# Nanobody edits against a copper chaperone

A helical arginine, paired with an aspartate from the starting nanobody, marks this site on the cytochrome c oxidase copper chaperone of Dendrobium catenatum. All structures and binding effects here are model predictions, and experiments could disagree.

Target: MPGTPAISQTALTTEPDSNPKPKKNICCACPETRKLRDECIIEHGESACTKWIEAHKQCLRAEGFNVL

Starting nanobody: QVQLQESGGGLVQAGGSLRLSCAASGTTDIILDMGWYRQAPGKEREFVAAILLGGITVYADSVKGRFTISRDNAKNTVYLQMNSLKPEDTAVYYCAVGTSGSRYGYDFDYWGQGTQVTVSS

Co-folded model of the target and the binder:
Amino acid sequence: MPGTPAISQTALTTEPDSNPKPKKNICCACPETRKLRDECIIEHGESACTKWIEAHKQCLRAEGFNVL
Amino acid sequence: QVQLQESGGGLVQAGGSLRLSCAASGTTDIILDMGWYRQAPGKEREFVAAILLGGITVYADSVKGRFTISRDNAKNTVYLQMNSLKPEDTAVYYCAVGTSGSRYGYDFDYWGQGTQVTVSS
């Protein structure tokens, strides 16, 4: 019974490289924070929505986009 | 249907500047995220810069510090100011937008037809 030779060393995945590429283009990544940003800005204006704008920036950075 | 009209491409010597524009029309949707991509012959299309709703800007490393993206929301127009141009910047530049009615699958729903930028050495 081959248990599993699977070694549970951490991170085993072998995508040879990468920083996982964002599979979606920037328009489309992080859909949850994008929707929150969109809904807030459309309803209340940009200046009232700094929290959601920052949340989206952080999610995009986590996805590998070089957000300023 | 969203219509995108790019302009401002052309021929320029290395070290020069060009300003690209892309105006979006033909929709009552709100224009949310806008970006620029480019494709040189024999290469895959690559990201250049984007300006997202909320003023979020993103640049490819190869253009950071030389290119500036901006937008005019009253005109639904995105601009790309390209300074210190190099022959490696030669490509067809494409505008892309997402709107409040877009499907937001994996890519922008709306793309322009492209404008040629040629930088001679």

Numbering is sequential along each chain, with no antibody scheme. Edits are always to the binder, and each variant is built on and compared with the best design so far.

## I30Y+D33W+A50V

Q: Which way does predicted affinity move with I30Y+D33W+A50V?

A: Sharply downward. I30 lay against target I42, D33 formed a salt bridge with target R37, and A50 grazed target I26. Tryptophan cannot replace that charge pairing, but the variant has no reliable pose, so the cause is uncertain.

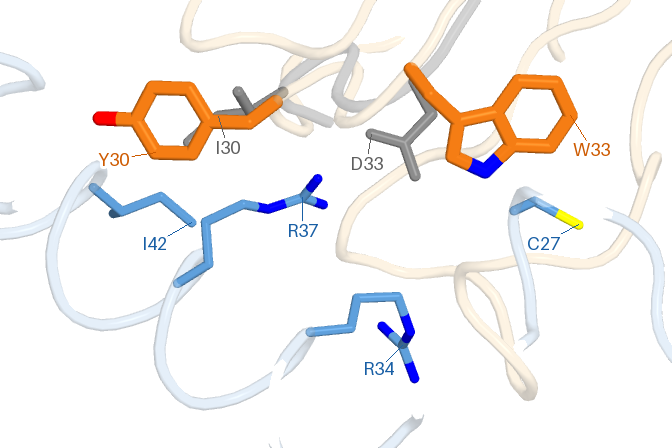
D33W and I30Y overlaid on the earlier pose near target R34, R37 and I42, with old side chains gray, new ones orange and target residues blue. These views use one predicted model apiece and draw its polar contacts as dashes; a bond that most other predictions lack is treated as absent in the text.

## L53M+Y104W

Q: Does L53M+Y104W favour or disfavour modelled binding?

A: It strongly disfavours it. In CDR2, M53 keeps the backbone hydrogen bond to target R37 and touches I41, but stops packing against R37 and D38. In CDR3, W104 loses tyrosine's contacts with target C27, C28 and R34. Either loss could matter.

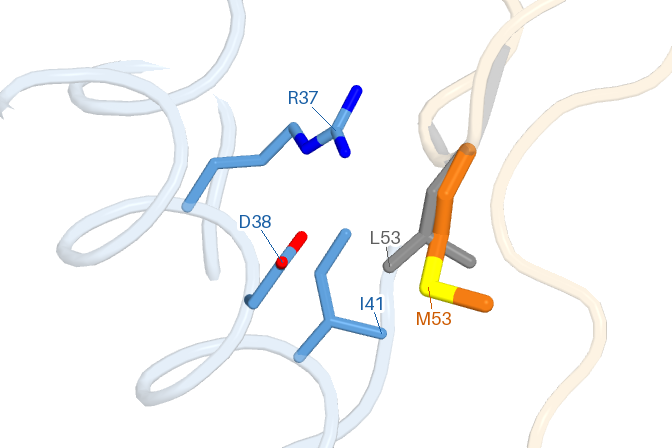
L53M beside target R37, D38 and I41.

## D33E+Y104H

Q: Would D33E+Y104H be expected to improve the binder?

A: Probably not; it looks worse. The longer E33 pairs with target R34 instead of R37 and touches C27, while H104 makes no lasting contact. Keeping the negative charge seems insufficient here.

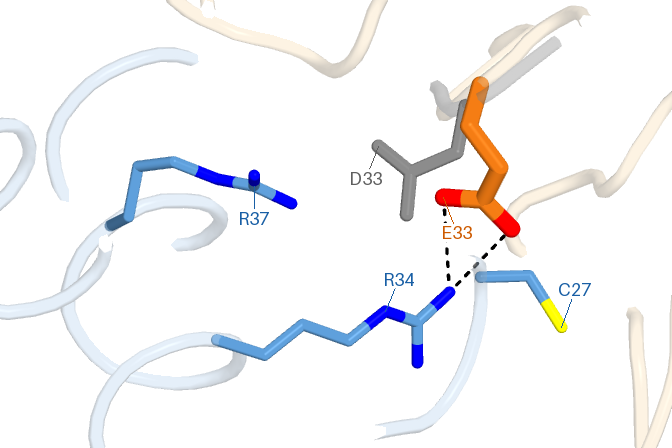
D33E near target C27, R34 and R37.

## L52I+G105L

Q: Is the L52I+G105L variant predicted to bind less well?

A: Yes, far less well. L52 rested on target I26, and G105 brushed target K24 and C28. Leucine might crowd CDR3 or restrict its backbone, but no dependable pose emerges to explain the drop.

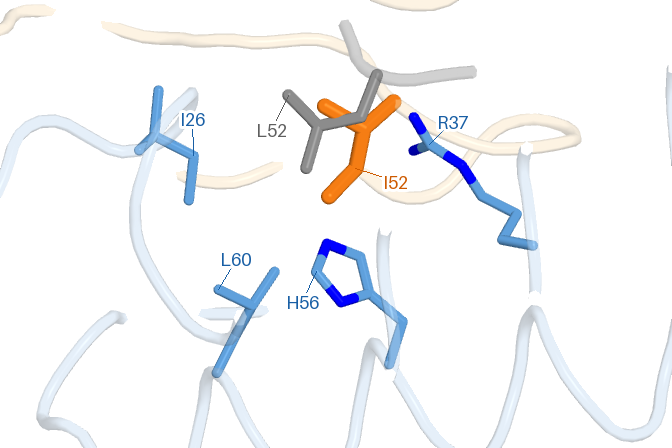
L52I among target I26, R37, H56 and L60.

## G98R+Y106D

Q: Where does G98R+Y106D take computed affinity?

A: Upward, and both edits carry forward. G98 had no stable contact; R98 lies against target R34 and forms a salt bridge with D38, despite the like charges of R34 and R37. D106 trades tyrosine's packing on target K24 and backbone bond with N25 for a salt bridge to K24. Either charge pair may help.

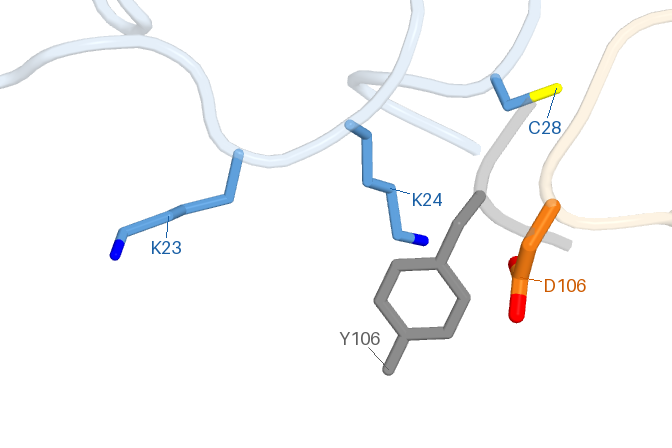
Y106D near target K23, K24 and C28.

## L52N+R103K+Y104D

Q: Does L52N+R103K+Y104D help or hinder predicted binding?

A: It hinders it greatly, leaving no trustworthy pose. L52 touched target I26, Y104 had shifted onto target K35, and R103 had no steady partner. Replacing leucine and tyrosine with smaller polar residues may sacrifice packing.

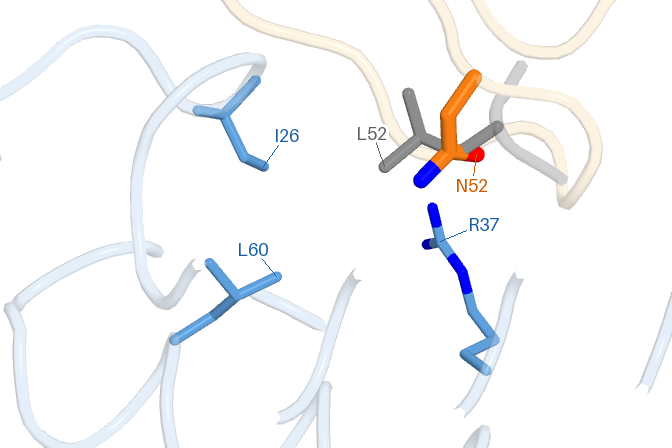
L52N near target I26, R37 and L60.

## I30W

Q: Would I30W make a better binder in the model?

A: Probably not; it looks about the same and is dropped. At this CDR1 position, tryptophan meets target I42 as isoleucine did, so extra bulk apparently adds little.

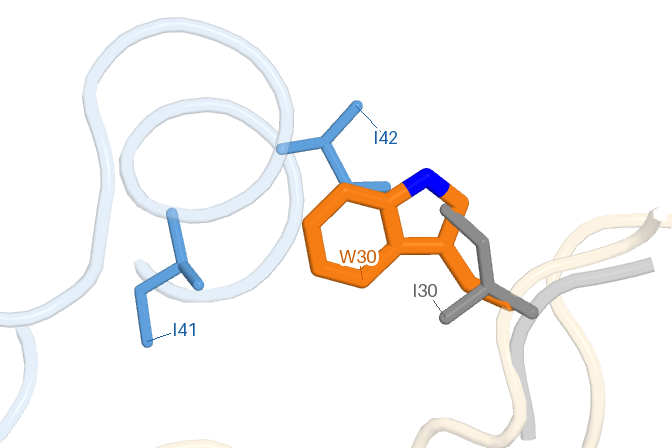
I30W beside target I41 and I42.

## L32R+L52Q

Q: Is L32R+L52Q expected to weaken binding?

A: Yes, greatly. R32 leaves target I42 for a salt bridge with D38, while binder R98 loses its own bridge there. Q52 exchanges target I26 for hydrogen bonds to R37 and H56. The new polar contacts seemingly fail to repay the lost ones.

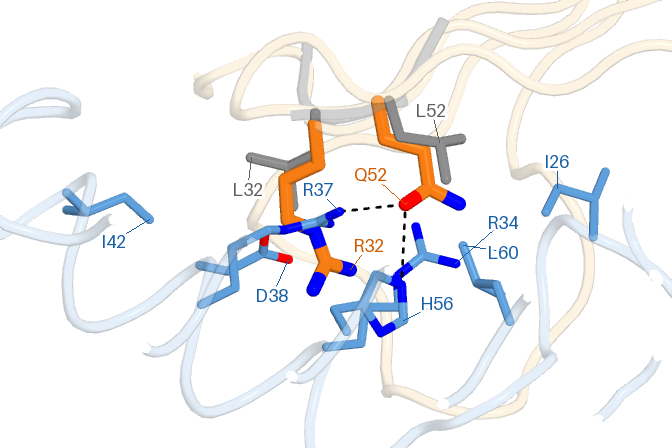
L52Q and L32R with target I26, R37, D38, I42 and H56.

## D33E+L53D

Q: In which direction does D33E+L53D shift modelled affinity?

A: Steeply downward. E33 keeps the salt bridge with target R37 this time. D53 retains the backbone bond to R37 but puts a negative charge near target D38, where leucine had packed. Repulsion is a plausible cause.

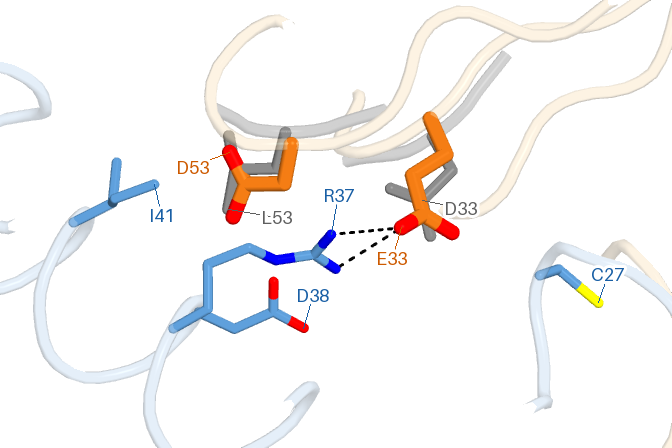
L53D and D33E near target R37, D38 and I41.

## V58A

Q: Does V58A favour or disfavour predicted binding?

A: It favours it and is kept. In CDR2, valine touched target I26, F65 and V67; alanine keeps only V67. A smaller side chain may let the surfaces settle together, though the contacts do not explain the gain.

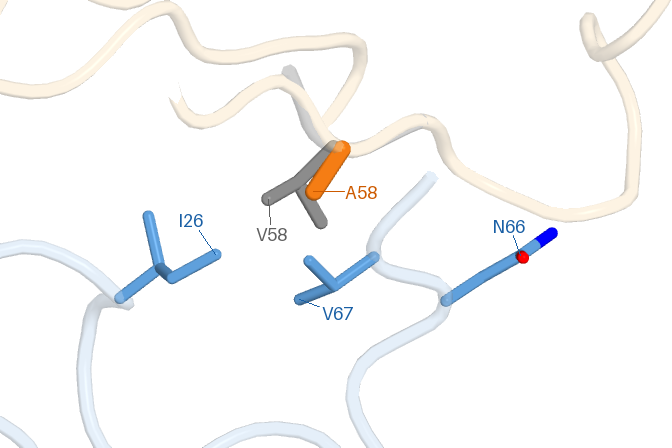
V58A near target I26, N66 and V67, with the old binder overlaid on the new pose.

## F108Y

Q: Would F108Y be predicted to improve the binder?

A: Probably not; it looks essentially unchanged, so phenylalanine stays. Both rings sit against target N25 and C27, and the added hydroxyl finds no evident partner.

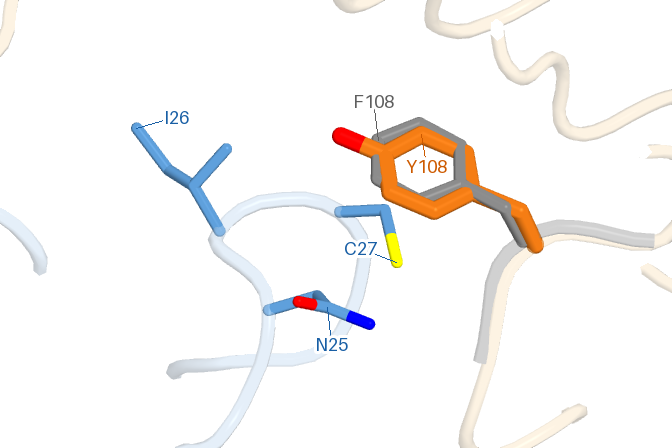
F108Y beside target N25, I26 and C27.

## D29F+A58V+R98A

Q: Does the D29F+A58V+R98A variant bind less well in the model?

A: Yes, much less well. Position 29 has no steady contact either way. V58 regains target I26 and F65, while A98 loses the salt bridge to target D38. Restoring the less favoured valine and removing that bridge may both cost.

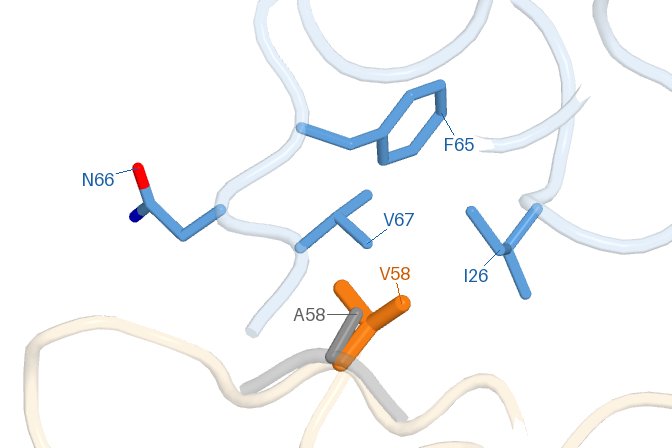
A58V near target I26, F65 and V67.

## I30R+S100L+F108W

Q: Which way does expected affinity go with I30R+S100L+F108W?

A: Upward, and all three edits are kept. R30 gives up a faint touch on target I42, which L100 now packs against where serine had no steady contact. W108 holds the ring contacts with target N25 and C27. Added hydrophobic packing could explain the gain, but no edit is isolated.

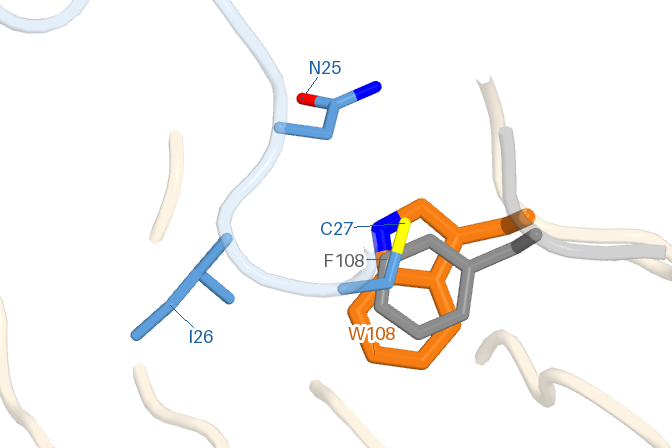
F108W beside target N25, I26 and C27.

## D107V

Q: Does D107V help or hurt computed binding?

A: It hurts it. Valine cannot make aspartate's hydrogen bond to target N25 and only skims C27 and C28. Other CDR3 contacts with target R34 and K35 also disappear, suggesting D107 helps position the loop.

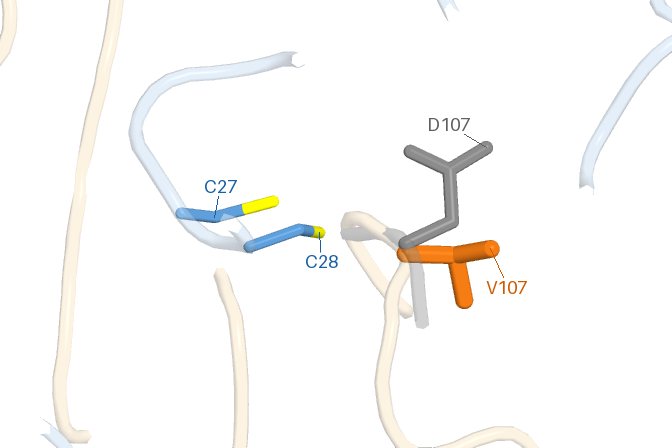
D107V near target C27 and C28, with the old binder overlaid on the new pose.

## L32V

Q: Would L32V improve the modelled binder?

A: Probably not; it looks worse. Leucine only grazed target D38, and valine has no lasting contact. Yet binder R103 and G105 lose backbone bonds to target R34, so L32 may support CDR3 indirectly.

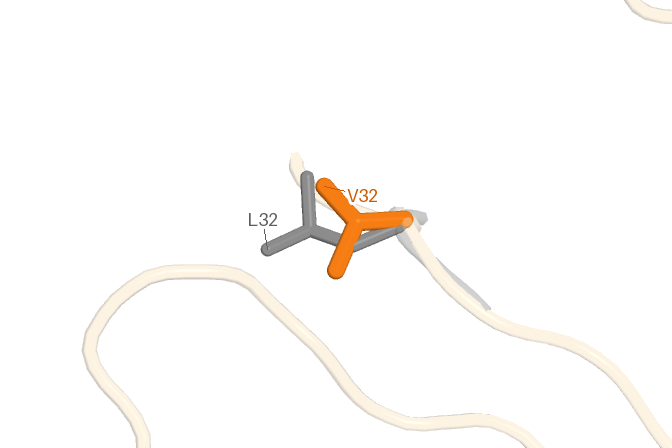
L32V with the old binder overlaid on the new pose and no target residue close enough to draw.

## L52I+A58Q

Q: Is L52I+A58Q predicted to bind less well?

A: Yes, far less well. I52 still touches target I26, while Q58 leaves target V67 for I26 and F65. Binder D33 loses its salt bridge to target R37. Bulk at 58 or altered branching at 52 may displace the interface.

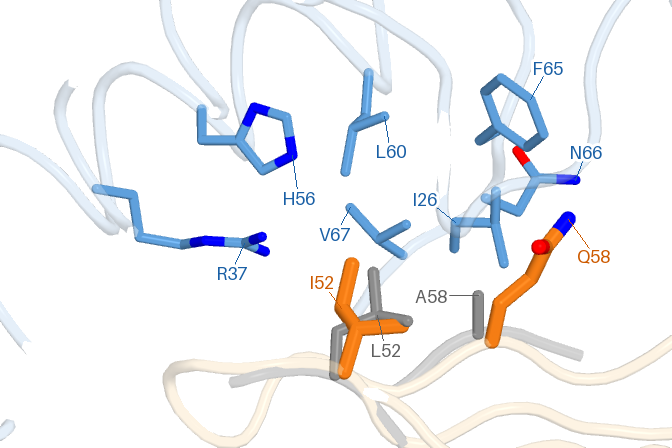
A58Q and L52I with target I26, R37, F65 and V67.

## What this target wants

The best design carries I30R+V58A+G98R+S100L+Y106D+F108W and is predicted to bind far better than the start, in a confidently modelled pose.

Final nanobody: QVQLQESGGGLVQAGGSLRLSCAASGTTDRILDMGWYRQAPGKEREFVAAILLGGITAYADSVKGRFTISRDNAKNTVYLQMNSLKPEDTAVYYCAVRTLGSRYGDDWDYWGQGTQVTVSS

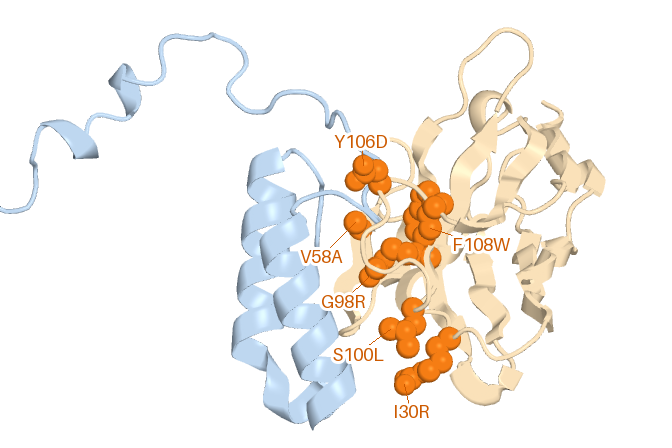
The final complex, target pale blue and binder pale orange, with side chains changed from the start as orange spheres.

The predictions favour complementary charges along the target helix: binder D33 against R37, and binder R98 against D38. Binder L53 and L100 add hydrophobic contact with target I41 and I42. The salt bridge from binder D106 to target K24 does not persist in the final pose.

At the target's N25–C27 loop, they favour leucine at binder position 52, a hydrogen-bonding aspartate at 107 and an aromatic ring at 108. Near the target's C-terminus, they favour a small alanine at 58, flanked by backbone bonds from binder T57 and Y59 to target L68 and N66.

Avoid shortening binder L32, making 107 hydrophobic or enlarging 58. Every variant replacing binder D33, L52, L53 or Y104 also fared worse in the predictions, though always alongside other edits.